The starting design is an 80-residue minibinder that lays its first helix, a loop and its first strand against a DUF1794 domain-containing protein from the Bacteroidota/Chlorobiota group.

Target sequence: MKIKLLFTTLFFTLTISCFGQQSKSWDQWNWLIGEWKGEGSGQPGQGGGTFSFAYNLDHNIIERKSHSEYSATADKPLVIHDDLMFIYRDFAGNPSKAIYFDNEGHTIQYSISYAGKSIVMTSDKIPNVPVFRLTYTLLDHESINTQFEMSQDGVQFMTYIEGKSKKIK

Starting design: RLEVVMRLMAHLLDAGINSASIYELPGGYVELVYKFDDGTEAEIPIKLDDDNTDAELEALAKEAKRELDEAKAEYRRRAQ

The two are predicted to dock like this:
């Protein structure tokens, strides 16, 4: 029947458009891939924390590892903060999701948006849970800025700026 | 240390402080920074311990709110 041929042709055309339309590449993440050292608080080592972004599982995810040390004071021991984050694709194949874990037992689910030289990760609004927003901004090919924000209502944010980081590998 | 800073930020937000930034300072301080429309800033240092209780953090946030309100009042007075 002629109608079945038209549906087959339309389906093939739509399939081609879907493949050609999707930006399923990690291109927007390329400048973050590597090892980074944060400008520190001036504590021992002066370097602050270190973190890395690396491809994993045959380029199907990006893994972020972070290690930070908060220097001992006269009455407090050294505190170590470790976290792990995985960046992964949504059903449509776009790198739009991240899941964060740390050594204090926190878990944060982020949705990712892209704005110029910035990658913006915003957590889902859950009743009685703050919204977190983590932004990496490219300053130059060896330097980035990290901004961490928190909100009670998802609209009004307060900023905690972790500062600049320099690429070390 | 990040946990206690995040808890302080929650108390600051609950006290009605929005659109401000927190920066690390030496000596266990953080600095609350609020930028006025003309680009000048209010800078309010807050002494933070790693083991502050929620009651202590609430008190610190309320004091910071009072200091910020005073800075806002001074800004309005100088603009007149």
């Amino acid at each position: 029947m002629k109608i079945k041929l038209l549906f087959t042709t339309l389906f093939f055309t739509l399939t081609i458009s879907c493949f050609g339309q999707q930006s399923k590449s990690w291109d927007q993440w390329n400048w973050l891939i590597g090892e980074w050292k944060g400008e520190g608080s001036g504590q021992p080592g002066q370097g602050g924390g270190t973190f890395s972004f690396a491809y994993n599982l045959d380029h199907n995810i990006i893994e972020r590892k972070s290690h930070s040390e908060y220097s001992a004071t006269a009455d407090k021991p050294l505190v170590i903060h470790d976290d792990l984050m995985f960046i992964y694709r949504d059903f449509a194949g776009n790198p739009s999701k991240a899941i964060y874990f740390d050594n204090e037992g926190h878990t944060i689910q982020y949705s990712i948006s892209y704005a110029g030289k910035s990658i913006v990760m915003t957590s889902d609004k859950i009743p009685n849970v703050p919204v977190f927003r983590l932004t990496y901004t490219l300053l130059d090919h060896e330097s980035i800025n990290t901004q961490f924000e928190m909100s009670q209502d998802g609209v009004q944010f307060m900023t905690y700026i972790e500062g600049k980081s320099k690429k070390i590998k | 240390r990040l946990e206690v800073v995040m808890r302080l930020m929650a108390h600051l937000l609950d006290a009605g402080i929005n659109s401000a930034s927190i920066y690390e300072l030496p000596g266990g301080y953080v600095e609350l920074v609020y930028k006025f429309d003309d680009g000048t800033e209010a800078e309010i240092p807050i002494k933070l311990d790693d083991d502050n209780t929620d009651a202590e953090l609430e008190a610190l946030a309320k004091e910071a709110k009072r200091e910020l309100d005073e800075a806002k009042a001074e800004y309005r007075r100088r603009a007149q």

The binder's helix presents Leu2, Val5, Met6, Met9, Leu12 and Leu13 to a largely hydrophobic surface that includes target Phe132, Phe148, Met150, Met158 and Tyr160. Beyond the helix, binder Ser19, Ala20 and Ile22 form backbone hydrogen bonds with target Phe157 and Thr159. All structures and effects on binding described here are computed, not measured.

## Step 1: Leu2 to Gly

Binder Leu2, which rests against target Tyr160 at the start of the helix, becomes Gly. The variant ranks better and becomes the running best. Gly2 hardly reaches Tyr160, while binder Met6 gains contact with target Met150 and binder Ile22 loses its contact with Tyr160. Removing the side chain may let the helix settle more favorably.

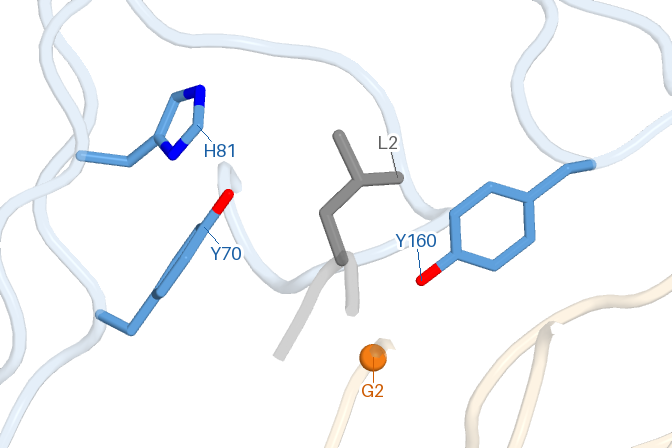
Leu2 to Gly, with the old side chain in gray, the new residue in orange and target Tyr70, His81 and Tyr160 in blue. These views use one predicted model apiece and draw its polar contacts as dashes; the text follows the consensus of the predictions, so the two can differ.

## Step 2: Ala10 to Gln

Gln replaces binder Ala10, a helix residue that only grazes target Met150 and Gln152. Predicted affinity falls sharply. The binder can no longer be placed reliably, which suggests that a longer polar side chain is hard to accommodate here.

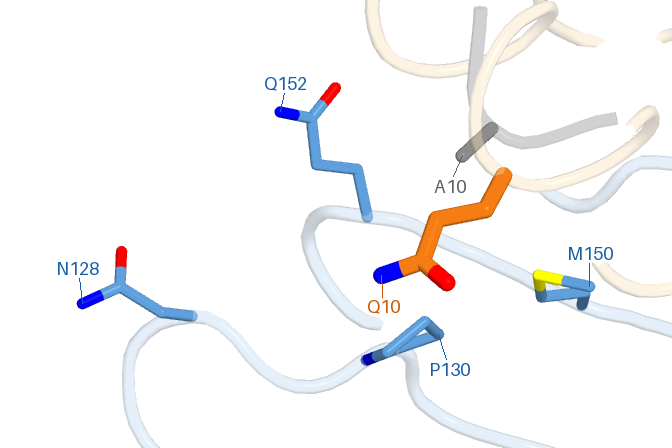
Ala10 to Gln, with target Asn128, Pro130, Met150 and Gln152.

## Step 3: Glu24 to Pro

On the binder's strand, Glu24 touches target Pro44 and hydrogen-bonds to Tyr160, with a backbone hydrogen bond to Gln46. With Pro in its place, the design ranks worse. Pro24 keeps the Gln46 bond and meets target Gly45, but gives up Pro44 and Tyr160, a loss that may matter in this background.

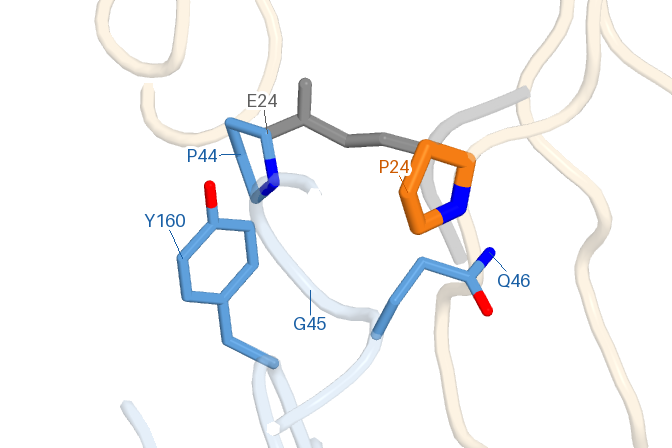
Glu24 to Pro beside target Pro44, Gly45, Gln46 and Tyr160.

## Step 4: Val5 to Met and Leu12 to Val

Two binder helix residues change together: Val5, against target Tyr160, becomes Met, and Leu12, against target Met158, becomes Val. The pair ranks far worse, and no dependable binding mode emerges. Met5 might crowd the tyrosine, or the shorter, β-branched Val12 might weaken the helix and its packing, but the effects cannot be separated.

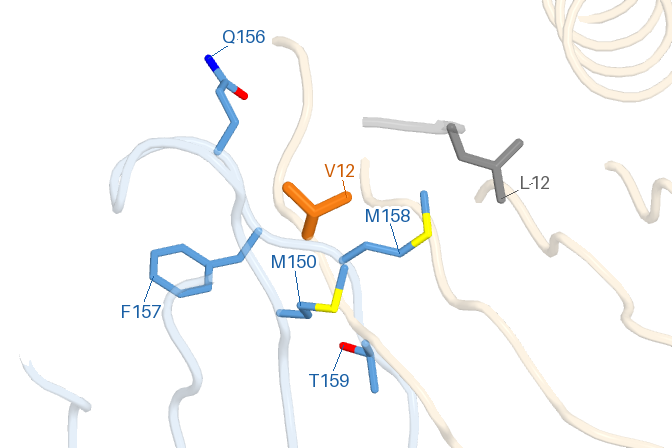
Leu12 to Val, with the variant laid onto the earlier design's pose, near target Met150, Phe157 and Met158.

## Step 5: Leu13 to Ala

Binder Leu13, which spans target Met150, Ser151, Gln152, Phe157 and Met158 from the helix, is shortened to Ala. A large fall in predicted affinity follows. Ala13 retains only Gln152, and binder Ser19 loses its backbone bond to Phe157. The leucine probably fills a hydrophobic hollow and helps position the adjoining loop.

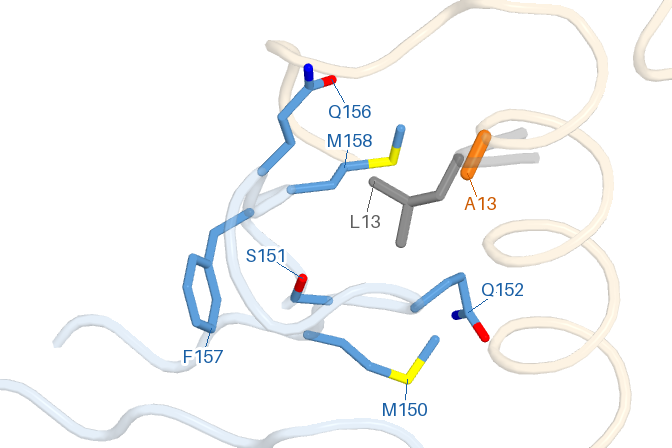
Leu13 to Ala among target Met150, Ser151, Gln152, Phe157 and Met158.

## Step 6: Met9 to Val

Val is substituted for binder Met9, which lies across target Met150, Met158 and Tyr160 from mid-helix. The design ranks far worse, and its position on the target becomes uncertain. Valine is also hydrophobic, but likely lacks the reach and flexibility to bridge these residues.

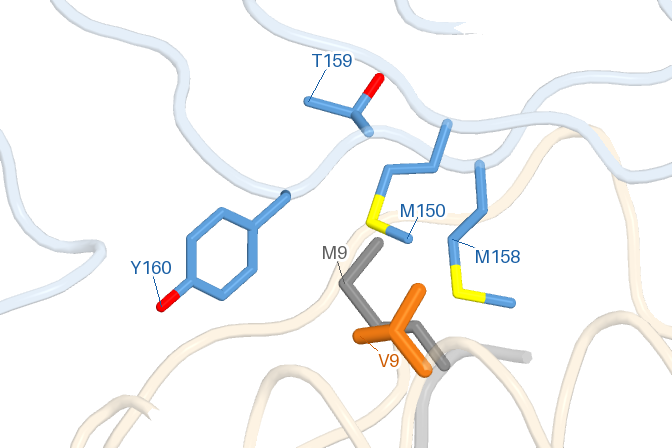
Met9 to Val, with target Met150, Met158, Thr159 and Tyr160.

## Step 7: Ala10 to Met and Ile17 to Ala

Binder Ala10, at the edge of target Met150 and Gln152, becomes Met, while Ile17, a binder loop residue touching target Met158, becomes Ala. Predicted affinity falls. Met10 packs against target Pro130, Met150 and Gln152, with a backbone hydrogen bond to the last, and binder Ile22 regains target Tyr160. However, Ala17 scarcely reaches Met158, binder Leu13 loses Met150 and Gln152, and binder Asn18 stops packing against target Gln156. Met10 may displace Leu13, although the smaller residue at 17 could equally be responsible.

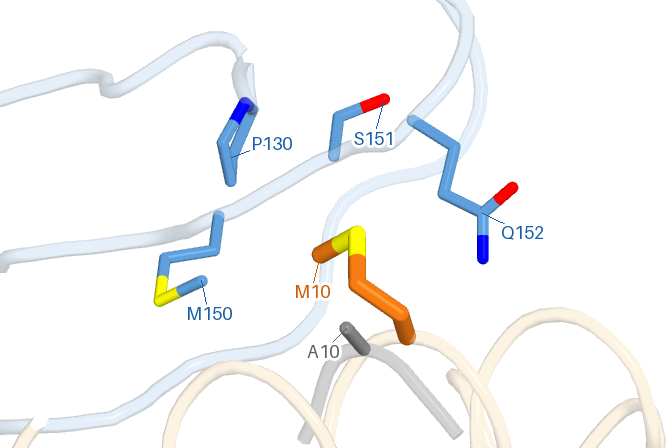
Ala10 to Met facing target Pro130, Met150, Ser151 and Gln152.

## Step 8: Arg1 to Met and Tyr23 to Arg

The binder's terminal Arg1, close to the like-charged target Lys76, becomes Met, and its strand residue Tyr23, which brushes target Gly45 and Gln46, becomes Arg. This variant ranks better, and both substitutions are carried forward. Met1 makes no consistent target contact, and Arg23 only skims Gln46. Relief of charge repulsion is a plausible explanation, but neither substitution is tested alone.

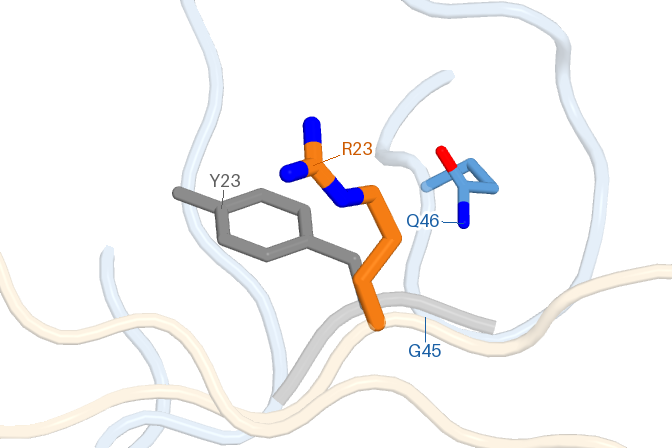
Tyr23 to Arg near target Gly45 and Gln46.

## Step 9: Ala10 to His

Binder Ala10, still in light contact with target Met150 and Gln152, changes to His. The result ranks far worse than the running best. His10 makes a backbone hydrogen bond to Gln152, but binder Met6 loses target Phe148, and binder Leu13 and Ile22 both lose target Met158. As with Gln and possibly Met, added bulk here seems to disturb the surrounding packing.

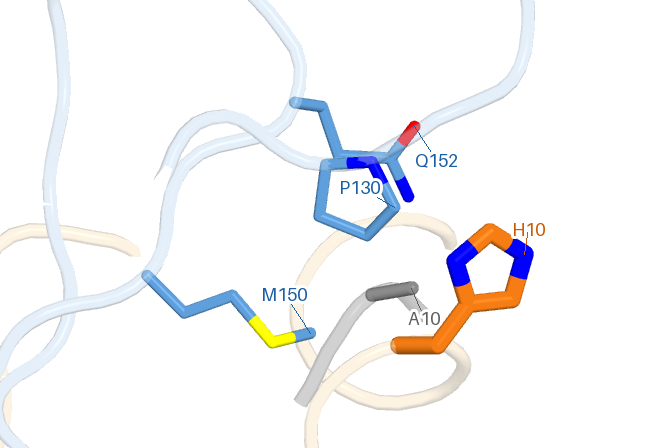
Ala10 to His, with target Pro130, Met150 and Gln152.

## Step 10: Ile22 to Lys

Lys replaces binder Ile22, the strand residue that lies against target Met158 and pairs with the backbone of target Thr159. Predicted affinity falls steeply, and the complex has no reliable arrangement. A charged side chain is probably a poor match for a site that suits a compact hydrophobic one.

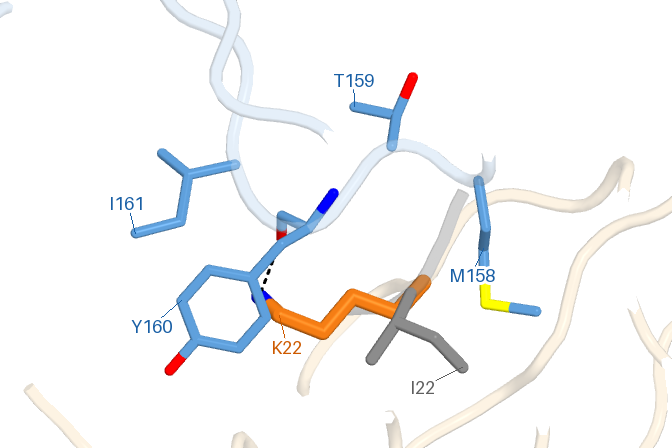
Ile22 to Lys alongside target Met158, Thr159, Tyr160 and Ile161.

## Step 11: Leu12 to Met

Binder Leu12, on the helix against target Met158, becomes Met. Predicted affinity rises, and the substitution joins the running best. Met12 touches the same partner, so the contacts alone do not explain the gain. Its flexible, unbranched chain may fit Met158 more closely.

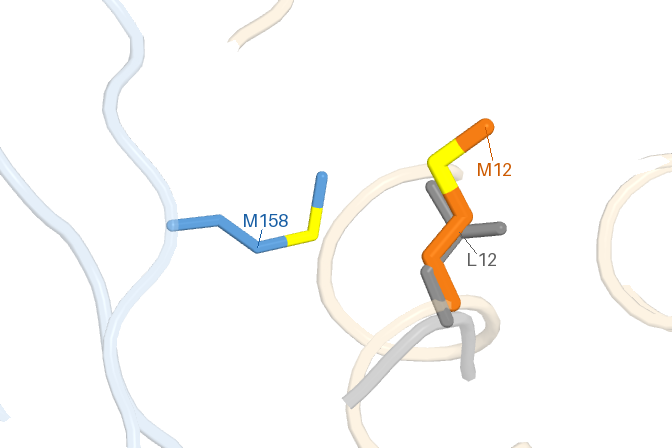
Leu12 to Met next to target Met158.

## Step 12: Ile22 to Trp

Binder Ile22, with its side chain on target Met158 and its backbone bonded to target Thr159, becomes Trp. The variant ranks far worse and cannot be docked with confidence. Hydrophobicity alone appears insufficient, and the indole ring may be too large for the site.

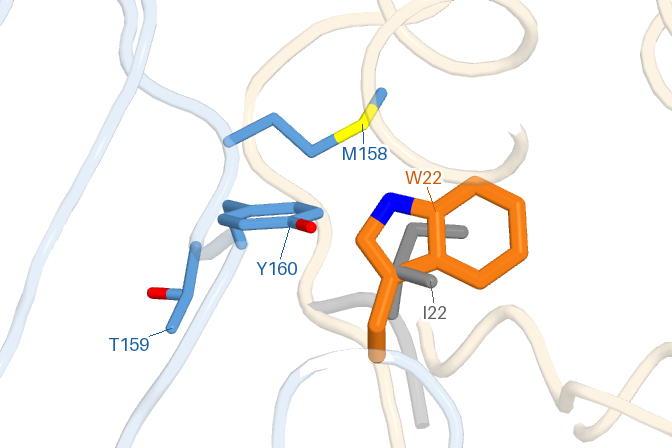
Ile22 to Trp, with target Met158, Thr159 and Tyr160.

## Step 13: Asp50 to Gln

In a later binder loop, Asp50 makes marginal contact with target Lys76 and is changed to Gln. The ranking is essentially unchanged, and the running best keeps Asp. Gln50 is just as peripheral, suggesting that the negative charge contributes little.

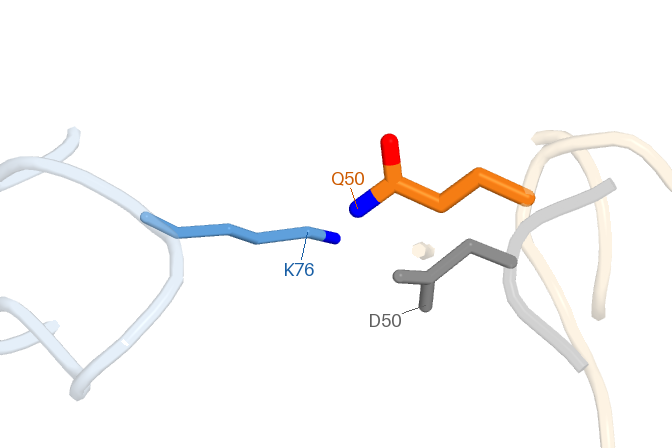
Asp50 to Gln near target Lys76.

## Step 14: Ile22 to Phe and Asp50 to Asn

Binder Ile22, which contacts target Met158 and Thr159, becomes Phe, and binder Asp50, just within reach of target Lys76, becomes Asn. Together they rank far worse. Both positions keep their contacts and binder Glu24 adds one with target Gln46, so the contacts offer no clear cause. The earlier results at these positions make the aromatic ring the likelier culprit, though this step does not isolate it.

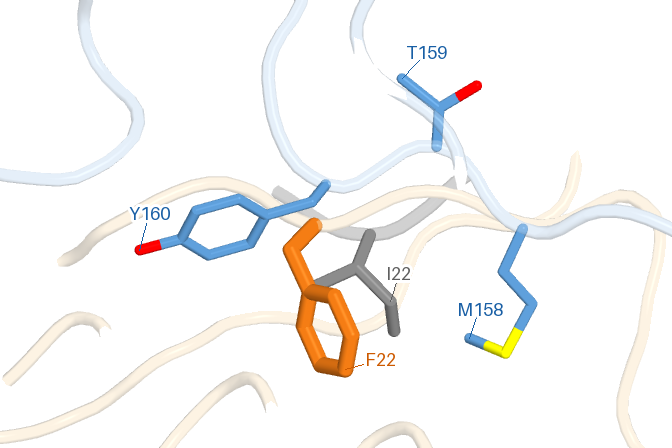
Ile22 to Phe beside target Met158, Thr159 and Tyr160.

## Step 15: Asn18 to Ser and Glu24 to Pro

Binder Asn18, a loop residue that touches and hydrogen-bonds to target Gln156, becomes Ser. Binder Glu24, which meets target Pro44 and bonds to Tyr160, becomes Pro. Predicted affinity holds about level, and neither substitution is kept. Ser18 preserves both interactions with Gln156, whereas Pro24 merely grazes target Gly45. Since Pro24 alone ranks worse in step 3, either Ser18 or the substitutions adopted since may offset its cost.

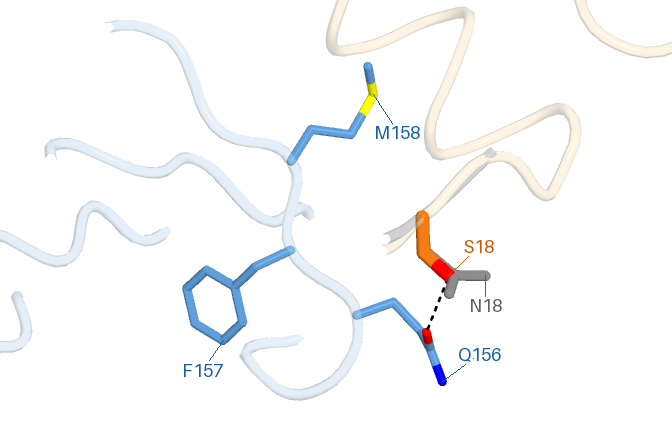
Asn18 to Ser, with target Gln156, Phe157 and Met158.

## Step 16: Asn18 to Trp

Trp replaces binder Asn18, the loop's hydrogen-bonding partner for target Gln156. The design ranks about the same, and Asn is retained. Trp18 still rests against Gln156 without the hydrogen bond, so this position appears tolerant of both size and chemistry.

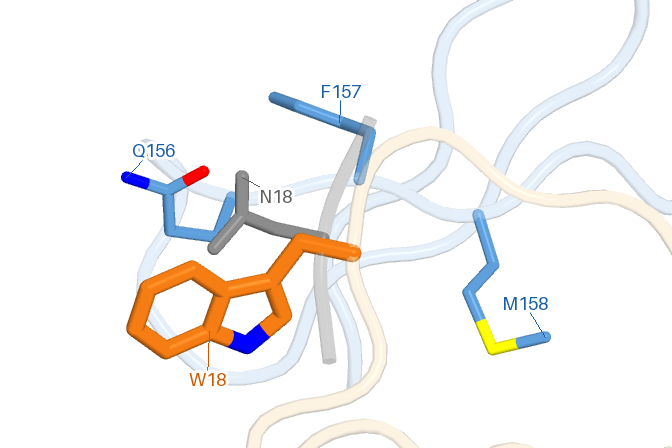
Asn18 to Trp near target Gln156, Phe157 and Met158.

## The final design and the target's preferences

The best design overall is that of step 11, which combines Arg1 to Met, Leu2 to Gly, Leu12 to Met and Tyr23 to Arg. It ranks far better than the start, and its interface is predicted with confidence.

Final design: MGEVVMRLMAHMLDAGINSASIRELPGGYVELVYKFDDGTEAEIPIKLDDDNTDAELEALAKEAKRELDEAKAEYRRRAQ

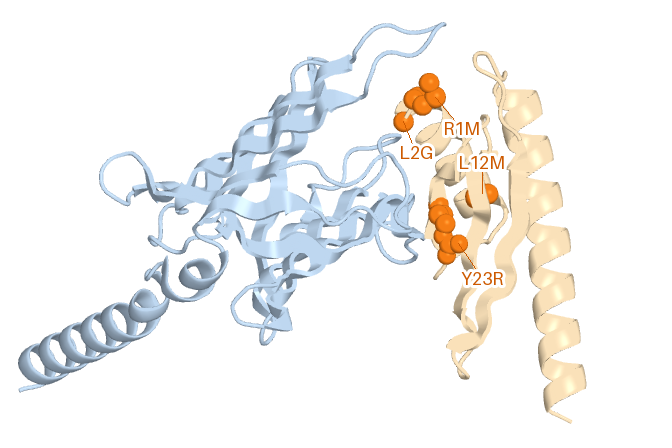
The final complex, with the target in pale blue, the binder in pale orange and the side chains that differ from the start as orange spheres.

The predictions favor a hydrophobic helix face over target Met150, Met158 and Tyr160, together with backbone pairing from binder residues 19, 20 and 22 to target Phe157 and Thr159. On the binder, the clearest preferences are a long, flexible Met at 9, a space-filling Leu at 13 and a compact aliphatic Ile at 22. Met is preferred to Leu at 12, and Val5, Met6 and Ile17 complete the modelled packing, although none is varied alone.

Small residues are favored at binder positions 2 and 10, and avoiding positive charge near target Lys76 may help. Binder positions 18 and 50 appear permissive, while the cost of Pro at 24 depends on context. The predictions weigh most heavily against shortening 9 or 13, enlarging 10, and placing a lysine or a bulky aromatic side chain at 22.